# Editing a nanobody against a nucleotidyltransferase domain-containing protein

Target, a nucleotidyltransferase domain-containing protein from Eubacteriales: MKETGIKPIVLNEIVDFAVKYGLEMVILFGSRAKGSYQRASDIDLAVEGGDIDKFAVAMEEETSTLLKFDVLK

Starting nanobody, numbered sequentially along the chain: QVQLQESGGGLVQAGGSLRLSCAASGRIFDIDTMGWFRQAPGKEREFVAAIYLGVGRTYDADSVKGRFAISRDNAKNTVYLQMNSLKPEDTAVYYCAASEGLPLRGATPHYDYWGQGTQVTVSS

Predicted structure:
Amino acid sequence: MKETGIKPIVLNEIVDFAVKYGLEMVILFGSRAKGSYQRASDIDLAVEGGDIDKFAVAMEEETSTLLKFDVLK
Amino acid sequence: QVQLQESGGGLVQAGGSLRLSCAASGRIFDIDTMGWFRQAPGKEREFVAAIYLGVGRTYDADSVKGRFAISRDNAKNTVYLQMNSLKPEDTAVYYCAASEGLPLRGATPHYDYWGQGTQVTVSS
Repeated sequence: MKETGIKPIVLNEIVDFAVKYGLEMVILFGSRAKGSYQRASDIDLAVEGGDIDKFAVAMEEETSTLLKFDVLK
Repeated sequence: QVQLQESGGGLVQAGGSLRLSCAASGRIFDIDTMGWFRQAPGKEREFVAAIYLGVGRTYDADSVKGRFAISRDNAKNTVYLQMNSLKPEDTAVYYCAASEGLPLRGATPHYDYWGQGTQVTVSS
């Protein structure tokens, strides 16, 4: 299991919104997936299925973090 | 480069219980999800249950909800499937599977690694 520096509450929010908007898959990538992140590093997510646009908005506007999300299809 | 080994299958009477185990080894650092699927003779492989390893959150198929529970050993790279109130229709080969992501619908293409399977037979 990866050490990502993402707080458990934020990980749960990612899953909650992925379910809400009907996604089929979420993959963490980038520095947090490789363990080379800094405290302010972005959270990079590759996603599939569902309403990706609404999911991306929710990541920026409705999560418990001020970190930037990069959401890619 | 990830190996999954199932154990705990066998023959059990209807209404009985079994616990399946799946041990993961190899390059397991990248695994974010582990789950169970099953395949009865002549049927498509179907999703049973999964656990997201980072947060310990689980989800399961409607057909087994309330009867089966997936869990993990916090000290080991092992997941379990507790199967209670077993029915003859639960008879199948049970497969452990692992994903490098967070699959949300339990579809087989979203899982990267598979075990060899363990037979569960529920007699009436």

All structures and outcomes here are model predictions, and none comes from an experiment.

## CDR1 and its neighbouring loops

Trial 1. Say we engineer I28→V + P103→S into the binder. Is the prediction a gain, a loss or no real change in binding?

Result: A large predicted loss. In the parent sequence, meaning the best design so far, I28 in CDR1 forms a backbone hydrogen bond with target M1, and P103 in CDR3 rests against target M25. The variant cannot be placed reliably on the target. Serine gives up proline's rigidity and nonpolar surface, which may matter, but either edit could be responsible. Neither is kept.

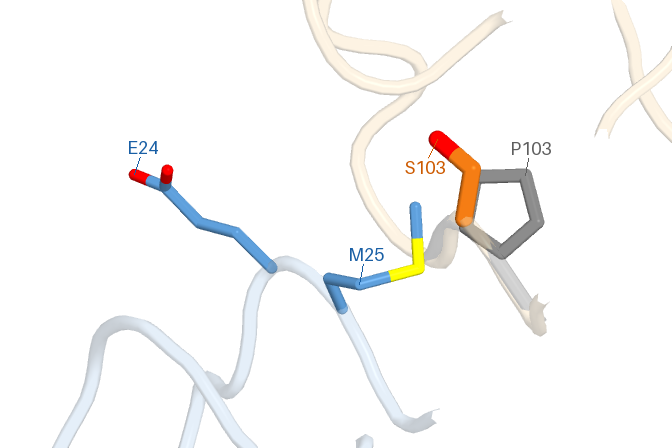
P103→S beside target E24 and M25, with the old side chain gray, the new one orange and target residues blue. Only one of the repeated predictions is pictured each time, with dashes for its possible hydrogen bonds; the text goes by what most predictions agree on, which may be fewer bonds.

Trial 2. What is the expected effect of D30→S + E100→L on binding?

Result: It is expected to enhance binding. Position 30 in CDR1 only grazes target K2, before and after. In CDR3, E100 also grazes that lysine, whereas L100 hydrogen-bonds to it through the backbone. Binder D32 adds packing to its salt bridge with target K2, although binder I28 and F29 lose their hold on target M1. Shedding two loosely engaged acids may let the loops settle around the lysine, but the credit cannot be divided. Both edits enter the parent sequence.

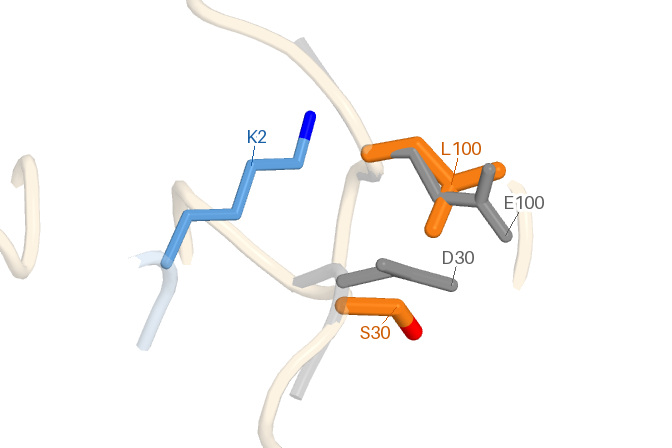
E100→L and D30→S near target K2.

Trial 3. Should I28→Y + L53→G go into an affinity-maturation round?

Result: No; the pair is predicted to undermine binding severely. In the parent sequence, I28 only brushes target M1, while L53 in CDR2 packs against it. The variant has no convincing bound arrangement. Glycine removes a hydrophobic partner for the methionine and tyrosine adds bulk to CDR1, so both are suspects.

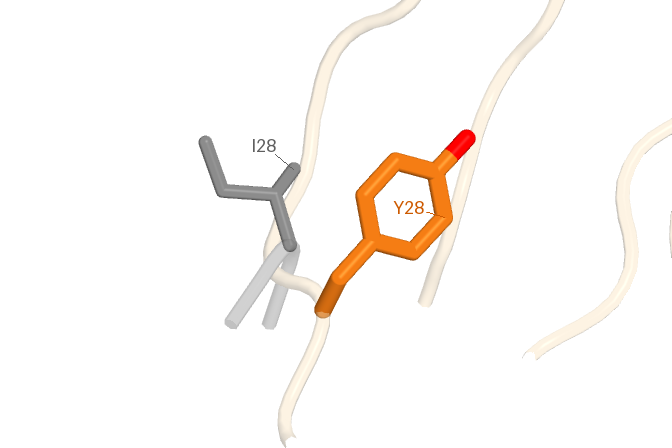
I28→Y, with no target residue close enough to be drawn.

## CDR2 and the target helix

Trial 4. Does G54→A do anything to predicted binding?

Result: Yes, it strengthens it in the model. Binder G54 lies lightly against target M1, and alanine also reaches toward target L11 in the helix. Binder I28 regains its backbone hydrogen bond with target M1. The added methyl group plausibly suits these nonpolar neighbours and may steady CDR2. A54 joins S30 and L100 in the parent sequence.

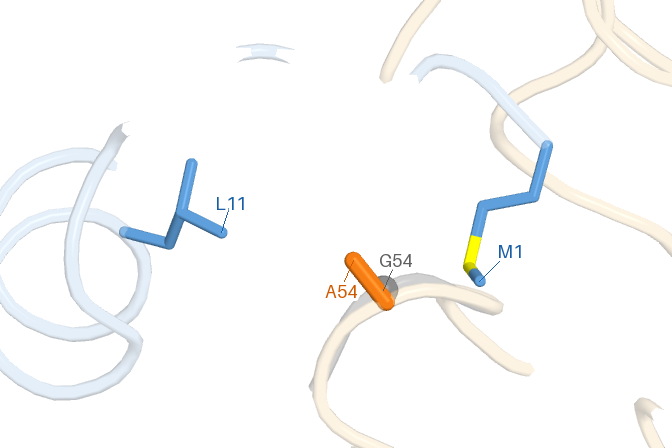
G54→A beside target M1 and L11.

Trial 5. Suppose we introduce R57→P. Does the model give a gain, a loss or no real change?

Result: A predicted loss. R57 in CDR2 forms a salt bridge with target D16, hydrogen-bonds to the backbone of target N12 and lies against target V15. Proline packs on target L11, N12 and V15 but can make neither polar interaction. Some packing appears elsewhere, while binder I28 and F29 lose backbone bonds to the target's N terminus. Nonpolar contact seems an inadequate substitute here, and R57 stays.

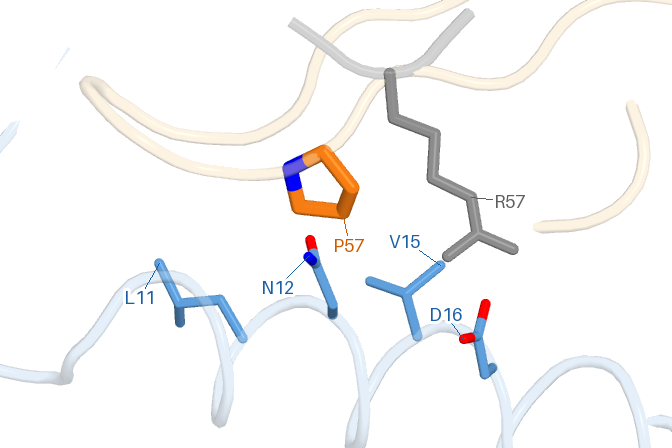
R57→P against target L11, N12, V15 and D16.

## CDR3 along the target strand

Trial 6. In short, how is L102→H expected to affect binding?

Result: It is expected to diminish binding greatly. Binder L102 pairs backbone to backbone with target V26, in a strand. With histidine, the model finds no dependable complex. A polar ring may fit poorly in these largely hydrophobic surroundings, so the leucine remains.

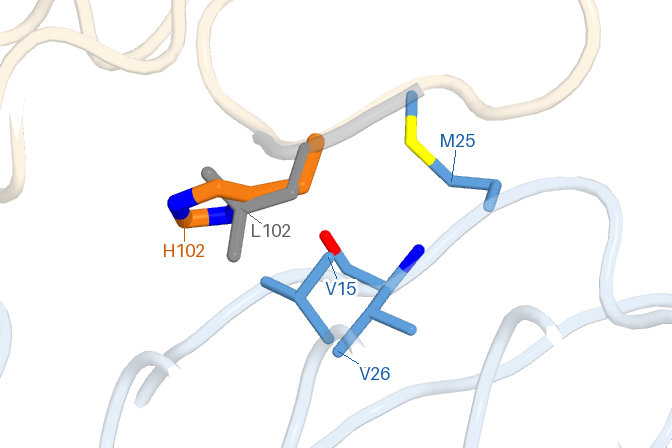
L102→H near target V15, M25 and V26.

Trial 7. Does G101→R belong in a maturation round?

Result: No; it seems to undermine predicted binding badly. Binder G101 skims target M25, V26 and I27, and the arginine variant has no trustworthy placement. Glycine probably lets CDR3 approach the strand closely, leaving little room for a long, charged side chain.

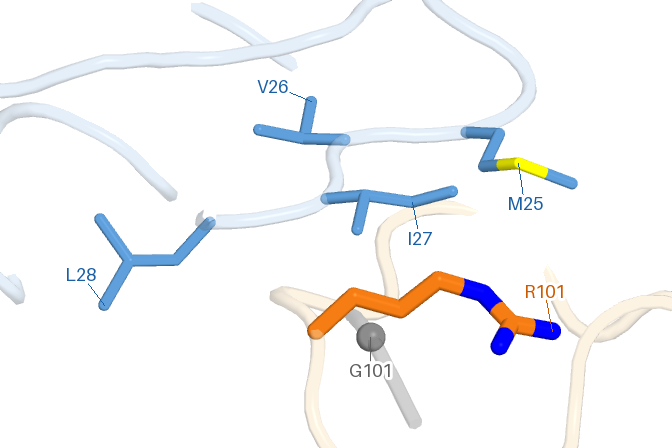
G101→R alongside target M25, V26, I27 and L28.

Trial 8. Does I28→P + S99→R change modelled binding at all?

Result: Yes, it weakens it sharply in the model. Binder I28 shares a backbone hydrogen bond with target M1, and S99 in CDR3 just reaches target M25. The variant's binding position is uncertain. Proline constrains the backbone and lacks an amide hydrogen, while arginine could crowd CDR3. Either might do the damage, and both are dropped.

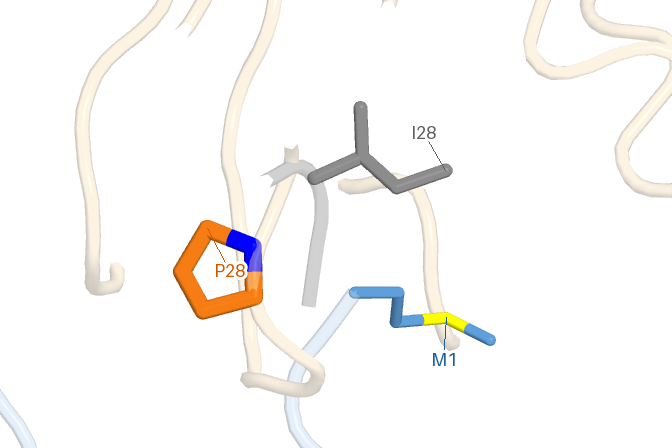
I28→P near target M1, with the variant laid onto the parent sequence's pose.

Trial 9. Say we build in I28→M + L100→W. Is a gain, a loss or no real change predicted?

Result: A large predicted loss. Binder M28 retains the backbone bond with target M1, and W100 retains the one to target K2, so the contacts do not explain the drop. The parent sequence keeps I28 and L100.

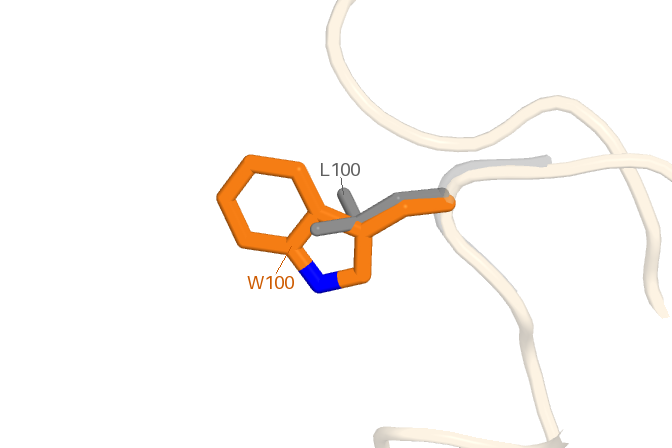
L100→W, with no target residue near enough to be shown.

Trial 10. What effect on binding is expected from L102→V?

Result: It is expected to diminish binding substantially. Valine preserves the backbone pairing with target V26, yet binder I28, F29 and L100 lose their hydrogen bonds to target M1 and K2. Since histidine also fares badly, leucine's particular shape may help seat the binder, with hydrophobicity alone not enough. The edit is discarded.

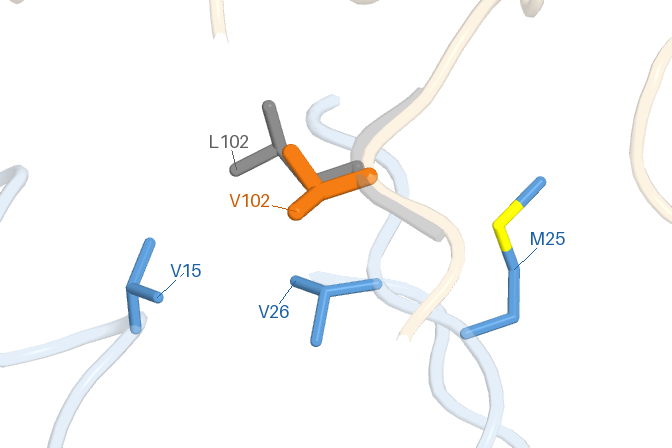
L102→V near target V15, M25 and V26.

## Around the target's N terminus

Trial 11. Should S30→D + D32→I be taken into maturation?

Result: No; the pair is predicted to undermine binding heavily. Binder D30 takes over the salt bridge and packing that D32 provides to target K2, while I32 makes no lasting target contact. Binder F29 and L102 gain packing, but the backbone bonds from I28 and L100 disappear, as does L104's contact with target M25. The acid's location may matter more than simply having a salt bridge, though neither edit is tested alone.

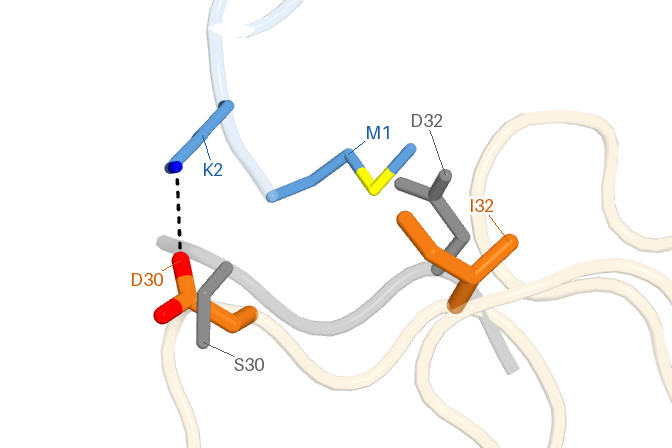
S30→D and D32→I near target M1 and K2.

Trial 12. Does S99→T make any difference to predicted binding?

Result: Yes, it weakens it in the model. The light touch of binder S99 on target M25 is gone with threonine. Binder I28 and F29 also lose their backbone bonds to the N terminus, and D32 stops packing on target K2. Branching may nudge the neighbouring loops out of place, so serine is retained.

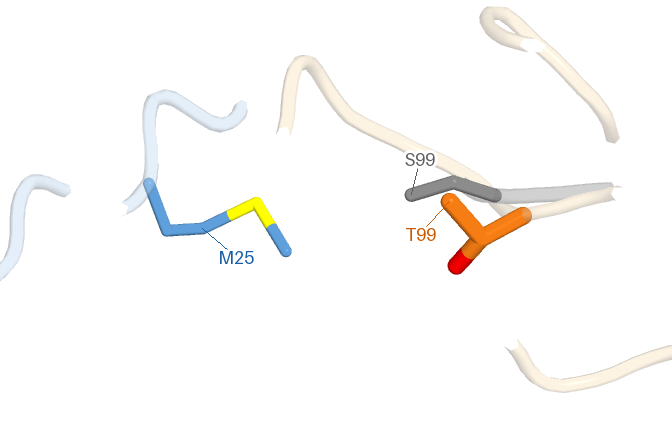
S99→T near target M25.

Trial 13. If we engineer in L53→F, is the prediction a gain, a loss or no real change?

Result: A large predicted loss. Binder L53 packs against target M1, whereas phenylalanine scarcely meets it. Binder L102 gains packing on target V26, but V55 leaves target P8, R57 loses its bond to target N12, and I28 loses its bond to target M1. The rigid ring probably shifts CDR2 where leucine fits, and it is not kept.

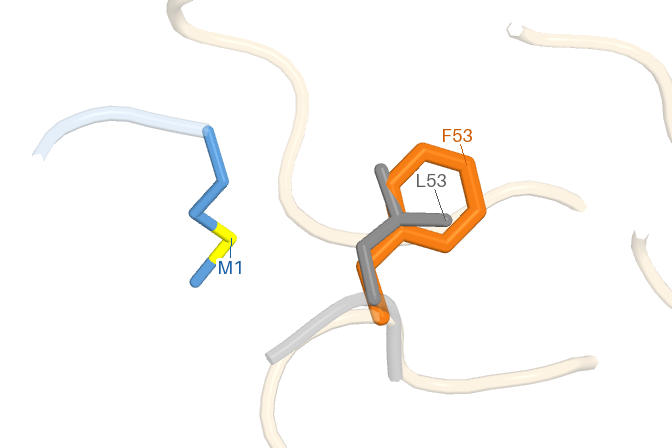
L53→F beside target M1.

## The target's helix and strand together

Trial 14. Briefly, what is L104→G expected to do to binding?

Result: It is expected to diminish binding greatly. L104 in CDR3 nestles among target A18, L23, E24 and M25, where helix and strand meet. Glycine keeps the backbone hydrogen bond with target E24 but loses all that packing, and binder I28, F29 and L100 lose their N-terminal bonds too. The leucine appears to be a hydrophobic anchor, and it stays.

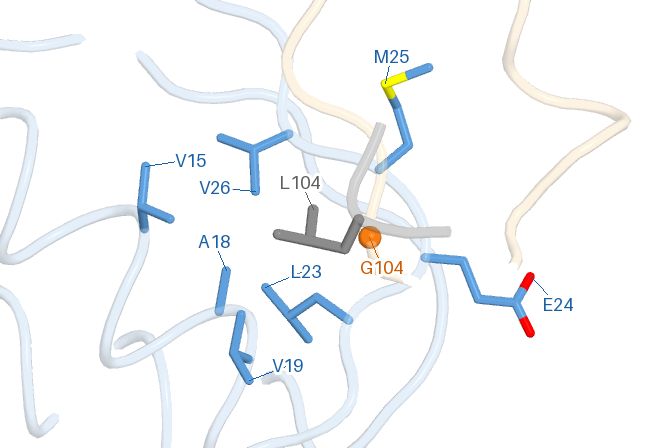
L104→G amid target V15, A18, V19 and L23 through V26.

Trial 15. Is R57→H + L104→Y a candidate for maturation?

Result: No; it is predicted to undermine binding severely, and no reliable complex emerges. Histidine is shorter than binder R57 and usually neutral, so it may fail to pair with target D16. Tyrosine may be too large for the hollow that binder L104 fills beside target A18 and L23. Their separate effects are unknown.

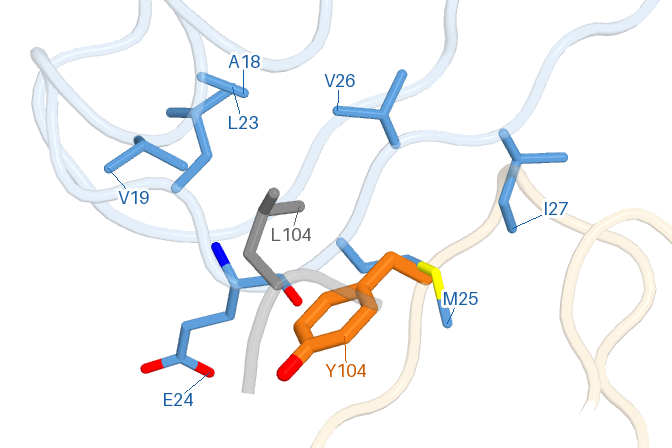
L104→Y near target A18, V19 and L23 through I27, with the variant laid onto the parent sequence's pose.

Trial 16. Does A54→V + R57→F alter binding in the model?

Result: Yes, it is predicted to weaken it. Binder V54 turns alanine's light contacts with target M1 and L11 into real packing. F57 still lies on target V15 but gives up the salt bridge with target D16 and the hydrogen bond to target N12. Binder L102 and L104 gain packing, while V55 leaves target P8. As with proline at 57, the missing polar interactions may outweigh the added packing, though valine's own effect is unresolved. Neither edit is adopted.

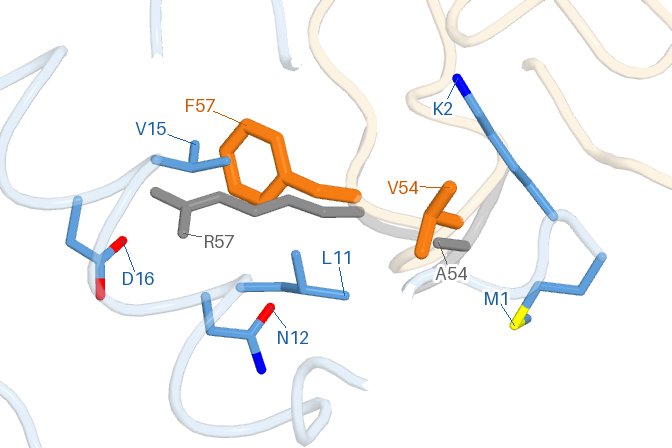
R57→F and A54→V near target M1, K2, L11, N12, V15 and D16.

Trial 17. Say we introduce D32→L + R57→V. Is the predicted outcome a gain, a loss or no real change?

Result: A large predicted loss. The edits remove the charges that pair binder D32 with target K2 and binder R57 with target D16, and the variant cannot be positioned with confidence. Losing both salt bridges is a plausible cause, but their shares cannot be separated. The parent sequence is unchanged.

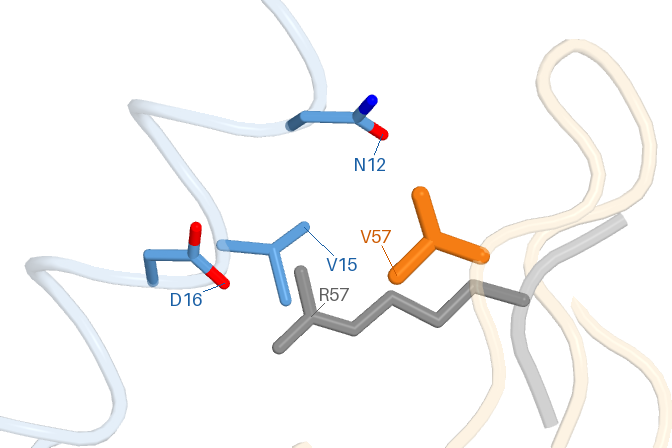
R57→V near target N12, V15 and D16.

## What this target wants from a binder

The best design carries D30→S + G54→A + E100→L and is predicted to bind better than the start, through a confidently modelled interface.

Final sequence: QVQLQESGGGLVQAGGSLRLSCAASGRIFSIDTMGWFRQAPGKEREFVAAIYLAVGRTYDADSVKGRFAISRDNAKNTVYLQMNSLKPEDTAVYYCAASLGLPLRGATPHYDYWGQGTQVTVSS

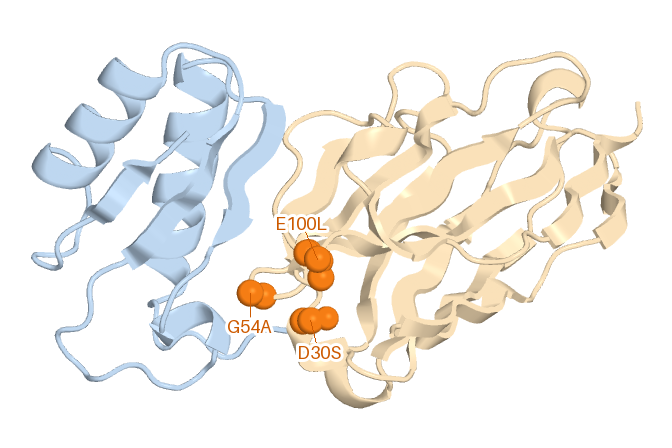
The final complex, with the target pale blue, the binder pale orange and side chains that differ from the start as orange spheres.

Along the target strand, the predictions favor backbone pairing from binder L102 and L104 to target V26 and E24. They favor leucine at both positions, with L104 filling the hollow by target A18 and L23, and small residues nearby at binder S99 and G101. Binder P103, R105 and H110 cover target E24 and M25.

On the helix, they favor a long, positive side chain at binder 57 to reach target D16 and N12. Binder Y52 and V55 supply packing, and a small methyl group at 54 does better than none.

At the target's N terminus, they favor leucine at binder 53 against target M1 and backbone bonds from binder I28, F29 and L100. An acid at binder 32 facing target K2 also appears preferred, although it is only ever replaced alongside another edit.

The predictions argue against adding bulk at binder 53, 99 or 101, shortening the leucines at 102 or 104, and trading the charged pairs for nonpolar contact.